# Substitutions in a minibinder against an Enterobacteriaceae nuclease

The target was a nuclease from Enterobacteriaceae.

Target sequence: MKWGVIWALGVSCSVNADVTGKVVKILDGDTIEVLSGEQATRIRLNGIDAPEKDQPYGQRSRQYLTSLIGGKQVVAVGNKKDRYGRLLATINLNNQDVNGIQVYAGMAWAYRYQGRLTVERYGEYEQNAKSAKRGLWSQRDPIEPMKWRKYKGH

Starting binder sequence: QLLTEEELRAIFAKHGLAEMADAFAPSLAKRKKSGKGIDFDNVDFSKYSDLIMKNPEAIVKVMDEIDEKQ

A model of the two together, with the target as the first chain:
């Protein structure tokens, strides 16, 4: 019974897990900056891999993401950082998964680590985009960003 | 090739985004006059993000057609 009351008062700890702020920069199709108060946070969109800036559809992927969230207030859900200090997060806007939309629109690949999808439902979104030849899948022979980076000697 | 406001409106309407044409076509026509093409980075589509999310391919086709014609 006290935990029910403490639940109402103590749940504040779990409410502080997300970053809420305005999208102030879109660096590419899977990397943004969000301003929360005076602090800018660089965010890597979890579970997706967008074409590189110099890769076909790289600029379109970035421009599309800008059309969805540029200047908008978003919720970034995630608590892990990568080795570059970027927050790994799912971007929510109006209860919609922006990361998933990037994949569904054919503006990013579903990210795989050691051959496994890191977000299972993005595999279905990717397959839907492929079947419809949407976005980057309208190209004759789209190249994975990882393979593109290897081609460029990165 | 420069796109006029009228041509931009037609592209939006062609892809089912006529509602957005009045909001953006005048501004987009002015931006292309000062550069190599339309820079969508500074365009605020945020008012229409729900419409865009309902039809994720529509705005993709608009952006692609604008880029191809410039």
């Amino acid at each position: 019974m006290k935990w029910g009351v403490i639940w109402a008062l103590g749940v504040s700890c779990s409410v502080n897990a997300d970053v809420t702020g305005k999208v102030v920069k879109i660096l590419d199709g899977d990397t943004i900056e969000v301003l929360s108060g005076e602090q800018a946070t660089r965010i890597r969109l979890n579970g997706i891999d967008a074409p590189e800036k110099d890769q076909p559809y790289g600029q379109r992927s970035r421009q599309y993401l800008t059309s969805l969230i540029g200047g908008k207030q978003v919720v970034a859900v995630g608590n892990k950082k990568d080795r570059y200090g970027r927050l790994l997060a799912t971007i929510n806007l109006n209860n919609q998964d922006v990361n998933g939309i990037q994949v569904y629109a054919g503006m990013a690949w579903a990210y795989r680590y050691q051959g496994r999808l890191t977000v299972e439902r993005y595999g279905e979104y990717e397959q839907n985009a492929k079947s419809a030849k949407r976005g980057l899948w309208s190209q004759r022979d789209p190249i994975e960003p990882m393979k593109w980076r290897k081609y460029k000697g990165h | 090739q420069l796109l006029t406001e009228e041509e931009l409106r037609a592209i939006f309407a062609k892809h089912g985004l006529a509602e957005m044409a009045d909001a953006f076509a005048p501004s987009l026509a002015k931006r292309k006059k000062s550069g190599k093409g339309i820079d969508f980075d500074n365009v605020d589509f945020s008012k229409y993000s729900d419409l865009i999310m309902k039809n994720p391919e529509a705005i993709v086709k608009v952006m692609d057609e604008i880029d191809e014609k410039q």

All structures and binding effects described here were inferred by computation, and none was measured.

## The third helix and the loop before it

Step 1 changed Met53 to Leu in the binder's third helix, a substitution that was expected to enhance affinity. Methionine had rested against the target's Leu68, Leu93, Gln96 and Ile101. Leucine gave up Ile101, kept the others and formed a hydrogen bond from its backbone to Gln96. Elsewhere, binder Asp64 gained a hydrogen bond to the backbone of target Gly135, while binder Asp41 lost its salt bridge to target Arg62. Leucine is hydrophobic like methionine but less flexible, which may have suited this largely nonpolar patch. The variant became the incumbent, the best design so far and the basis for the next substitution.

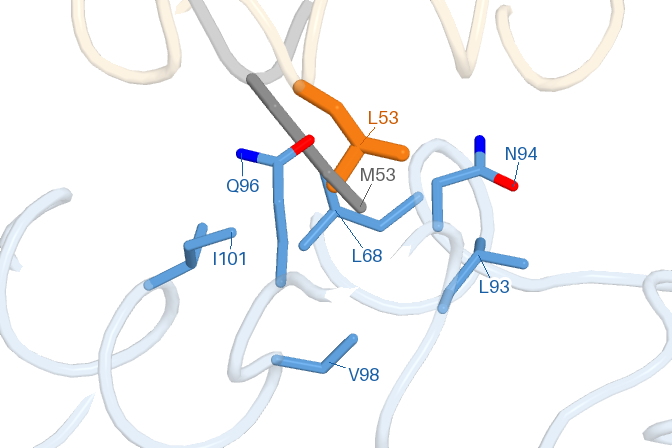
Met53 to Leu, with the old side chain in gray, the new one in orange, and target residues including Leu68, Leu93, Gln96 and Ile101 in blue. Only one of the repeated predictions is pictured each time, with dashes for its possible hydrogen bonds; the text counts only contacts that most of the models share.

Step 2, Ser46 to Ala in the binder's loop, ranked worse. Serine had only grazed the target's Thr66, Ser67, Gly70 and Lys72, whereas alanine made a backbone hydrogen bond to Lys72. Binder Asp41 regained its salt bridge, but binder Asp64 lost its new hydrogen bond. These mixed changes offered no clear explanation, and serine stayed.

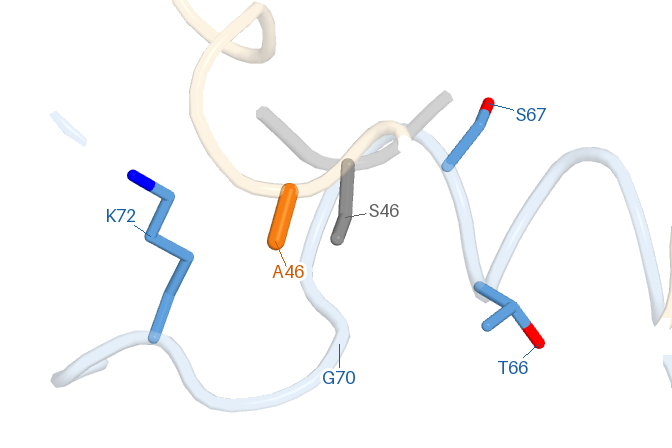
Ser46 to Ala beside target Thr66, Ser67, Gly70 and Lys72.

## Along the target helix that carries Tyr64

In step 3, Met63 to Tyr in the binder's fourth helix was predicted to be harmless, with no clear benefit. Methionine had lain against target Arg60, and tyrosine reached target Tyr64 as well. The site appeared to have room for an aromatic ring, but the added contact brought no advantage, so the incumbent kept methionine.

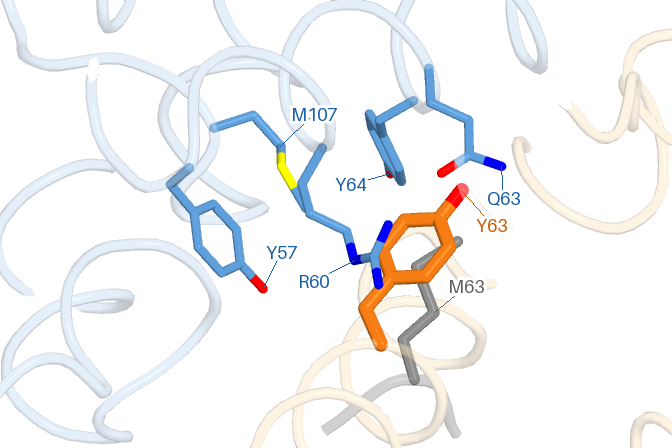
Met63 to Tyr near target Arg60, Gln63 and Tyr64.

Step 4 changed Phe45 to Glu in the binder's loop and came out far behind in the prediction. Phenylalanine had made only light contact with target Gln63 and Ser67, yet with glutamate the binder could not be placed reliably on the target. The ring may have supported the loop's own shape, a role that a charged side chain would fill poorly. Phenylalanine was retained.

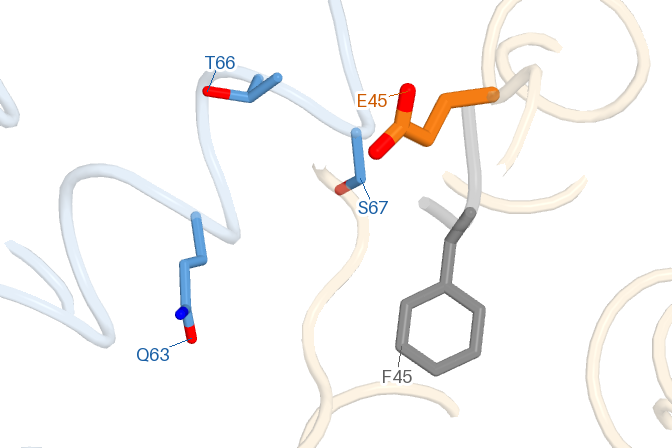
Phe45 to Glu beside target Gln63, Thr66 and Ser67.

Step 5, Ile52 to Trp in the binder's third helix, was predicted to be very harmful. Isoleucine had fitted against target Tyr64 and Leu68, and the tryptophan variant yielded no trustworthy arrangement of the complex. Both side chains are hydrophobic, so the likely difficulty was fitting a bulky indole into the space between the helices. The incumbent stood.

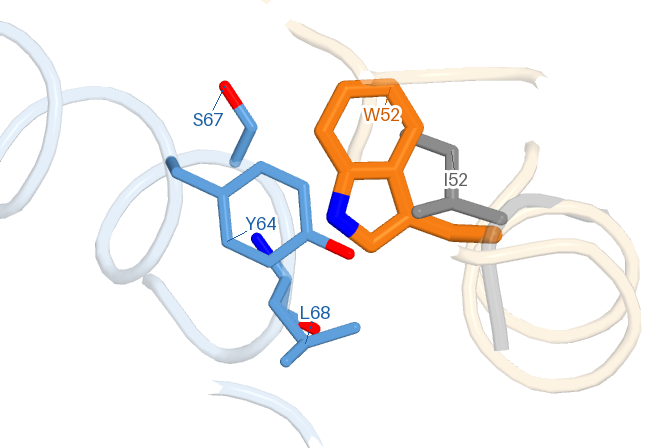
Ile52 to Trp facing target Tyr64, Ser67 and Leu68.

Changing Ile59 to Leu in the binder's fourth helix, step 6, came out ahead in the prediction. Both isomers touched target Tyr64, and the differences appeared around them. Binder Val60 gained contact with target Ala105, binder Met63 reached target Gln63, and binder Asp41 paired again with target Arg62, although binder Leu53 lost its backbone hydrogen bond. Moving the side chain's branch point may have let the helix settle more closely against the target. Leu59 joined Leu53 in the incumbent.

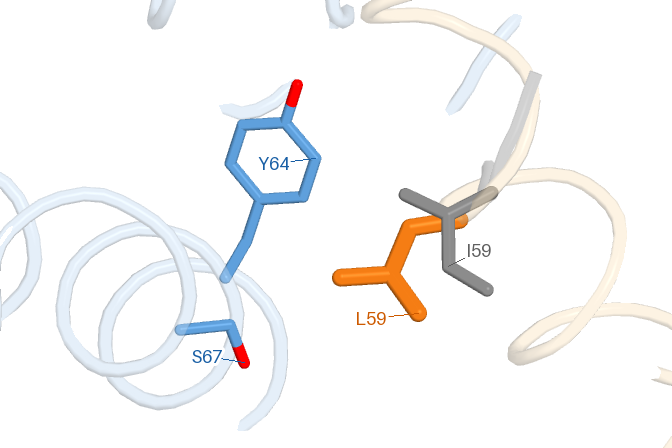
Ile59 to Leu next to target Tyr64 and Ser67.

## The fourth helix between target Arg134 and Arg60

Step 7 changed the binder's Val60 to Asp, which was expected to reduce affinity greatly. Valine had nestled among the target's Tyr64, Ala105, Met107 and Arg134. With aspartate, no dependable binding position emerged. Despite the nearby arginine, the surroundings were mostly nonpolar, and stripping water from a carboxylate to bury it there was probably too costly. Valine remained.

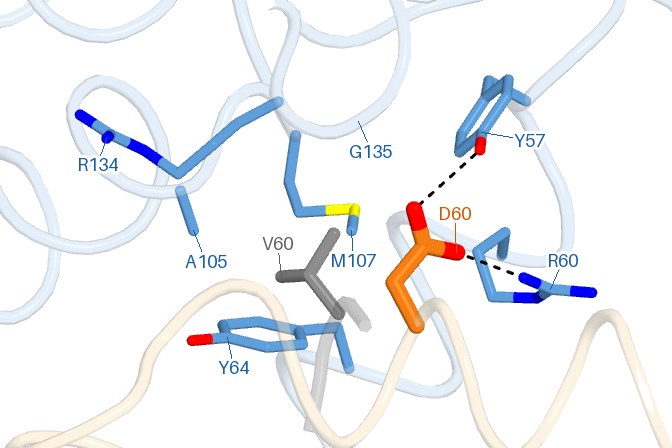
Val60 to Asp among target residues including Tyr64, Ala105, Met107 and Arg134.

At the start of the same binder helix, step 8 changed Glu57 to Asn and ranked worse. Glutamate had merely brushed target Tyr104 and Arg134, while asparagine sat against both and hydrogen-bonded to the arginine. The closer contacts did not account for the outcome. One possibility was that glutamate's negative charge attracted Arg134 even without close packing. The substitution was dropped.

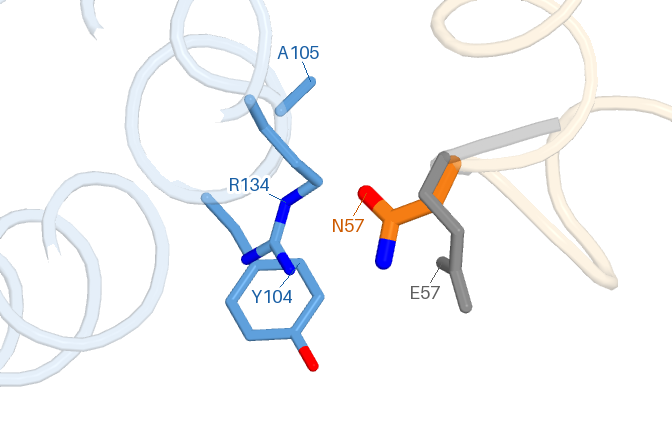
Glu57 to Asn near target Tyr104, Ala105 and Arg134.

Step 9, the binder's Met63 to Leu, was predicted to be harmful. In this incumbent, methionine spanned target Arg60, Gln63 and Tyr64, and leucine lost the contact with Gln63. Since tyrosine had been tolerated earlier, the position may have needed a longer reach than leucine offered. Methionine was kept: the exchange favored at binder position 53 did not transfer to this site.

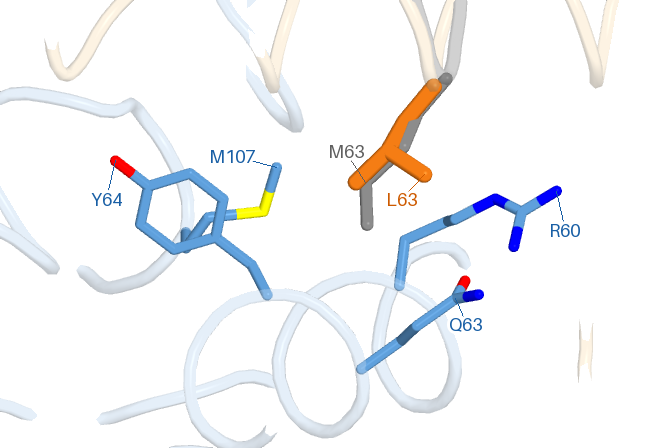
Met63 to Leu beside target Arg60, Gln63, Tyr64 and Met107.

Near the end of the binder's fourth helix, step 10 changed Asp67 to Asn and came out behind in the prediction. Aspartate had formed a salt bridge with target Arg60. Asparagine, similar in size but neutral, touched the arginine without pairing with its charge, and binder Ile52 also lost contact with target Tyr64. The missing charge was a plausible cause, and Asp67 stayed.

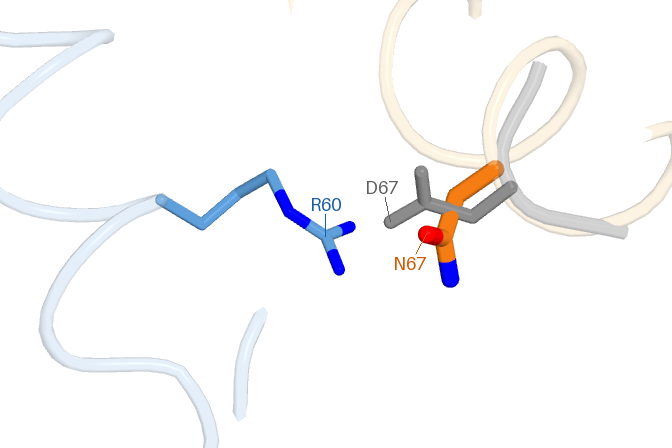
Asp67 to Asn opposite target Arg60.

## The loop and helix around target Arg60 and Gln63

Step 11, Asp41 to Trp in the binder's loop, was expected to reduce affinity. Aspartate's salt bridge to target Arg62 gave way to contacts between tryptophan and target Gln59, Arg60 and Gln63. Binder Phe40 also gained a backbone hydrogen bond to that glutamine. On such a polar, positively charged surface, broader coverage apparently did not repay the loss of an acidic group. The incumbent was unchanged.

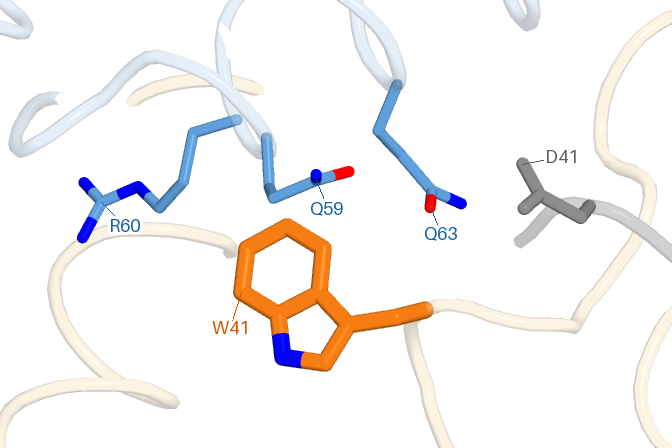
Asp41 to Trp near target Gln59, Arg60 and Gln63, with the old binder superimposed on the new pose.

Step 12 changed the neighboring binder residue, Phe40 to Leu, and ranked worse. Phenylalanine had leaned on target Gln63, whereas leucine only skimmed that residue and target Arg60. A flat ring probably covered these long polar side chains better than a smaller, branched group could. Phe40 was retained.

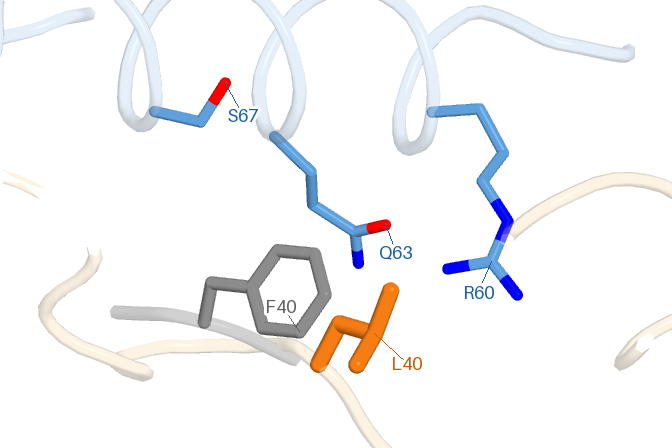
Phe40 to Leu beside target Arg60, Gln63 and Ser67.

In step 13, Ile66 to Val in the binder's fourth helix was predicted to be helpful. Isoleucine had made no consistent contact with the target, and valine came only just within reach of target Arg60. The larger changes lay in the binder's loop. Its Phe40 settled against target Arg60 and made a backbone hydrogen bond to target Gln63, its Asp41 switched partners from target Arg62 to Arg60, and its Phe45 lost contact with target Ser67. Trimming the side chain may have allowed the loop to gather around Arg60. Val66 was carried forward with Leu53 and Leu59.

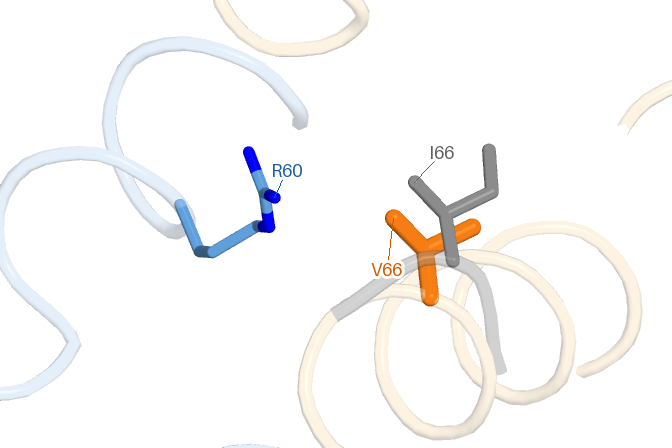
Ile66 to Val near target Arg60.

Step 14, the binder's Asp67 to Glu, ranked far worse. Both acids touched target Arg60 and formed a salt bridge with it, so the local contacts did not explain the difference. The binder's loop, however, reverted: Phe40 lost its newly gained contacts, and Asp41 returned to target Arg62. The longer acid may have held Arg60 in a position less useful to the loop. Together with step 10, this suggested that both charge and length mattered, and aspartate was kept.

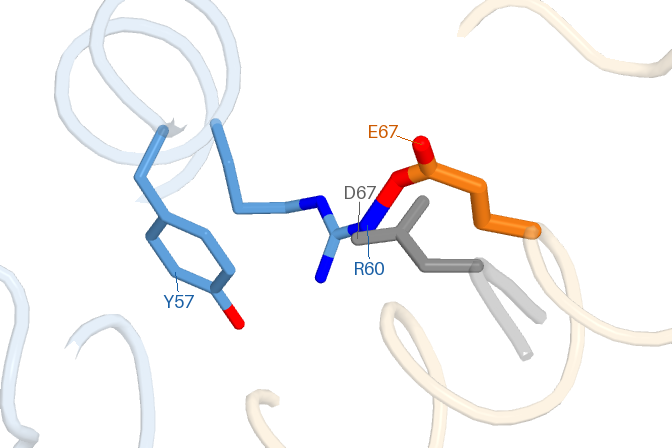
Asp67 to Glu beside target Tyr57 and Arg60.

## Outside the contact surface

Step 15 changed Leu8 to Ala in the binder's first helix and came out behind in the prediction. Neither residue had a lasting contact with the target. Even so, binder Phe40 and Val43 lost their backbone hydrogen bonds to target Gln63, and binder Asp41 shifted from target Arg60 to Arg62. Leucine may have supported the fold that held the loop in place, and it remained in the incumbent.

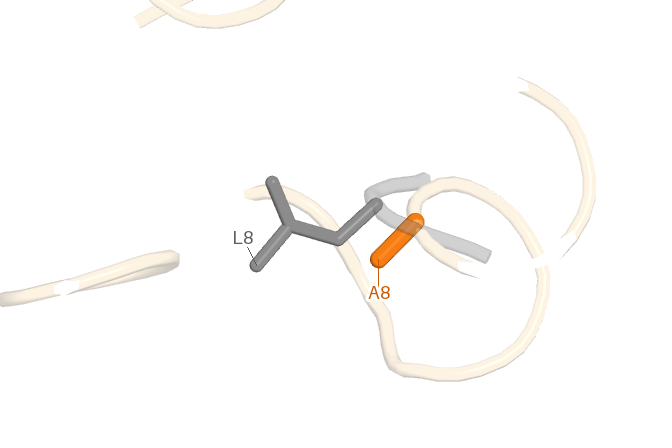
Leu8 to Ala, with no target residue near enough to be shown.

Step 16, Lys47 to Glu in the binder's loop, ranked about level with the incumbent. Neither side chain engaged the target consistently. Among the shifts elsewhere, binder Phe45 gained a backbone hydrogen bond to target Ser67, while binder Glu57 lost a salt bridge with target Arg134. The position seemed to tolerate either charge, and lysine was left in place.

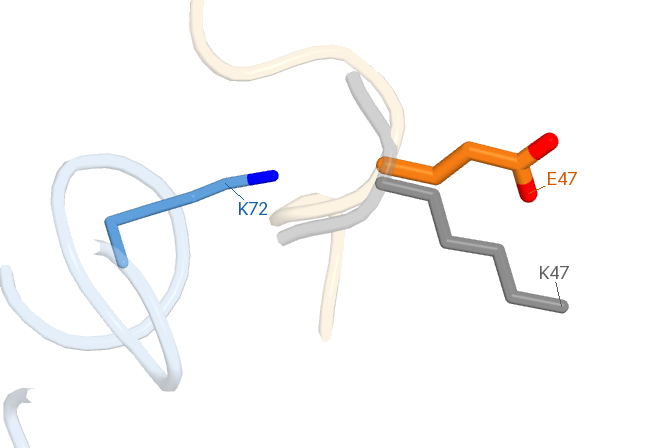
Lys47 to Glu in the vicinity of target Lys72.

## The third helix against target Leu68

Step 17 changed the binder's Leu53 to Thr, a substitution expected to reduce affinity sharply. Leucine had contacted target Leu68, Leu93 and Gln96, with its backbone again hydrogen-bonded to Gln96. Threonine touched only target Ile101, and the binder's loop lost its backbone hydrogen bonds to target Gln63. Threonine was probably too short and polar for a patch that both methionine and leucine had covered. Leucine stayed.

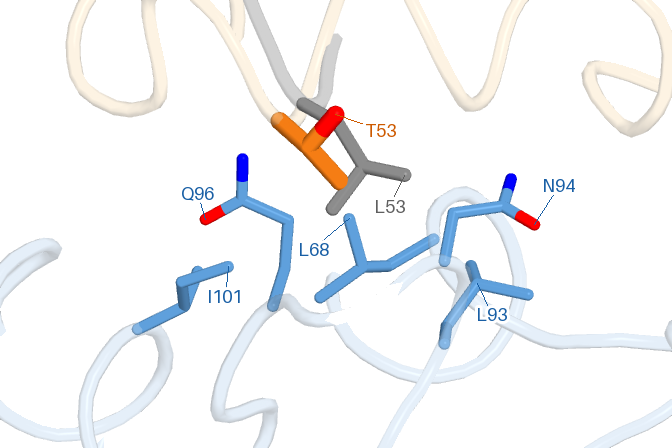
Leu53 to Thr among target Leu68, Leu93, Asn94, Gln96 and Ile101.

Step 18 repeated the binder substitution Ile52 to Trp on the current incumbent, and it ranked far worse. Isoleucine now lay against target Tyr64, Ser67 and Leu68, and tryptophan once more left the binder's placement uncertain. The substitutions adopted since step 5 had apparently made no room for the larger side chain, so isoleucine was retained.

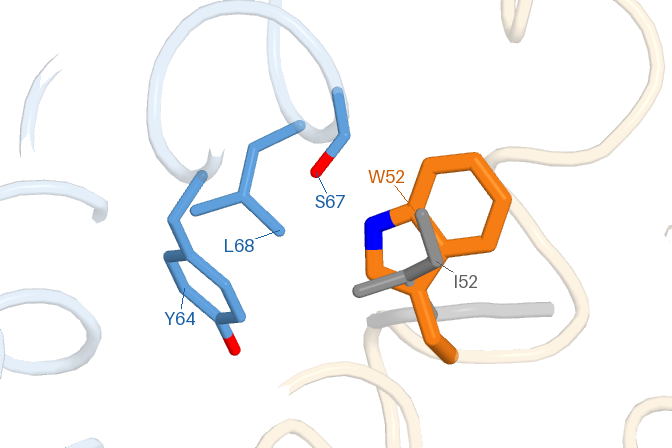
Ile52 to Trp in the later incumbent, beside target Tyr64, Ser67 and Leu68.

## The interface as a whole

The best design was the incumbent from step 13, which combined Met53 to Leu, Ile59 to Leu and Ile66 to Val. It ranked far better than the starting design, and its interface was predicted with confidence.

Final binder sequence: QLLTEEELRAIFAKHGLAEMADAFAPSLAKRKKSGKGIDFDNVDFSKYSDLILKNPEALVKVMDEVDEKQ

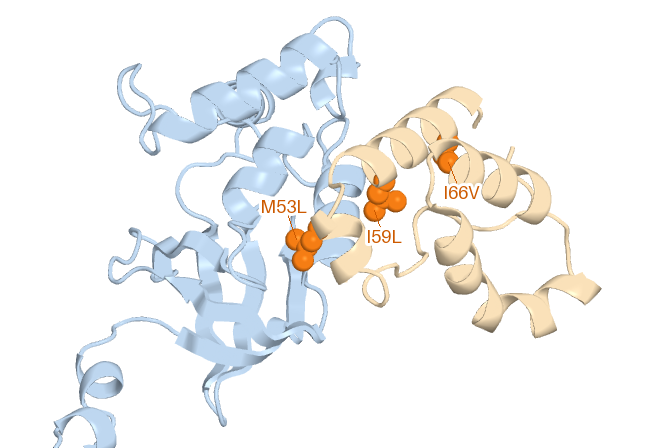
The whole final complex, with the target in pale blue, the binder in pale orange and the side chains that differ from the start as orange spheres.

Against this target, the predictions favored a center of medium and small aliphatic side chains. Binder Ile52, Leu59 and Val60 surrounded target Tyr64, while binder Leu53 covered target Leu68 and Leu93. At binder position 63, methionine and tyrosine were comparable, and leucine was less suitable.

Around that center, the predictions preferred acids facing the target's arginines: binder Glu57 near Arg134, and binder Asp41 and Asp67 near Arg60. They also favored phenylalanine at binder positions 40 and 45, serine at 46, valine at 66 and leucine at 8, several of which probably acted through the shape of the loop or the fold.

The binder changes to avoid, according to the predictions, were above all a bulky ring at 52, a short polar residue at 53, an acid at 45 or 60, and a longer acid at 67. Removing the negative charge at 41, 57 or 67 was also disfavored, even where the replacement touched more of the target.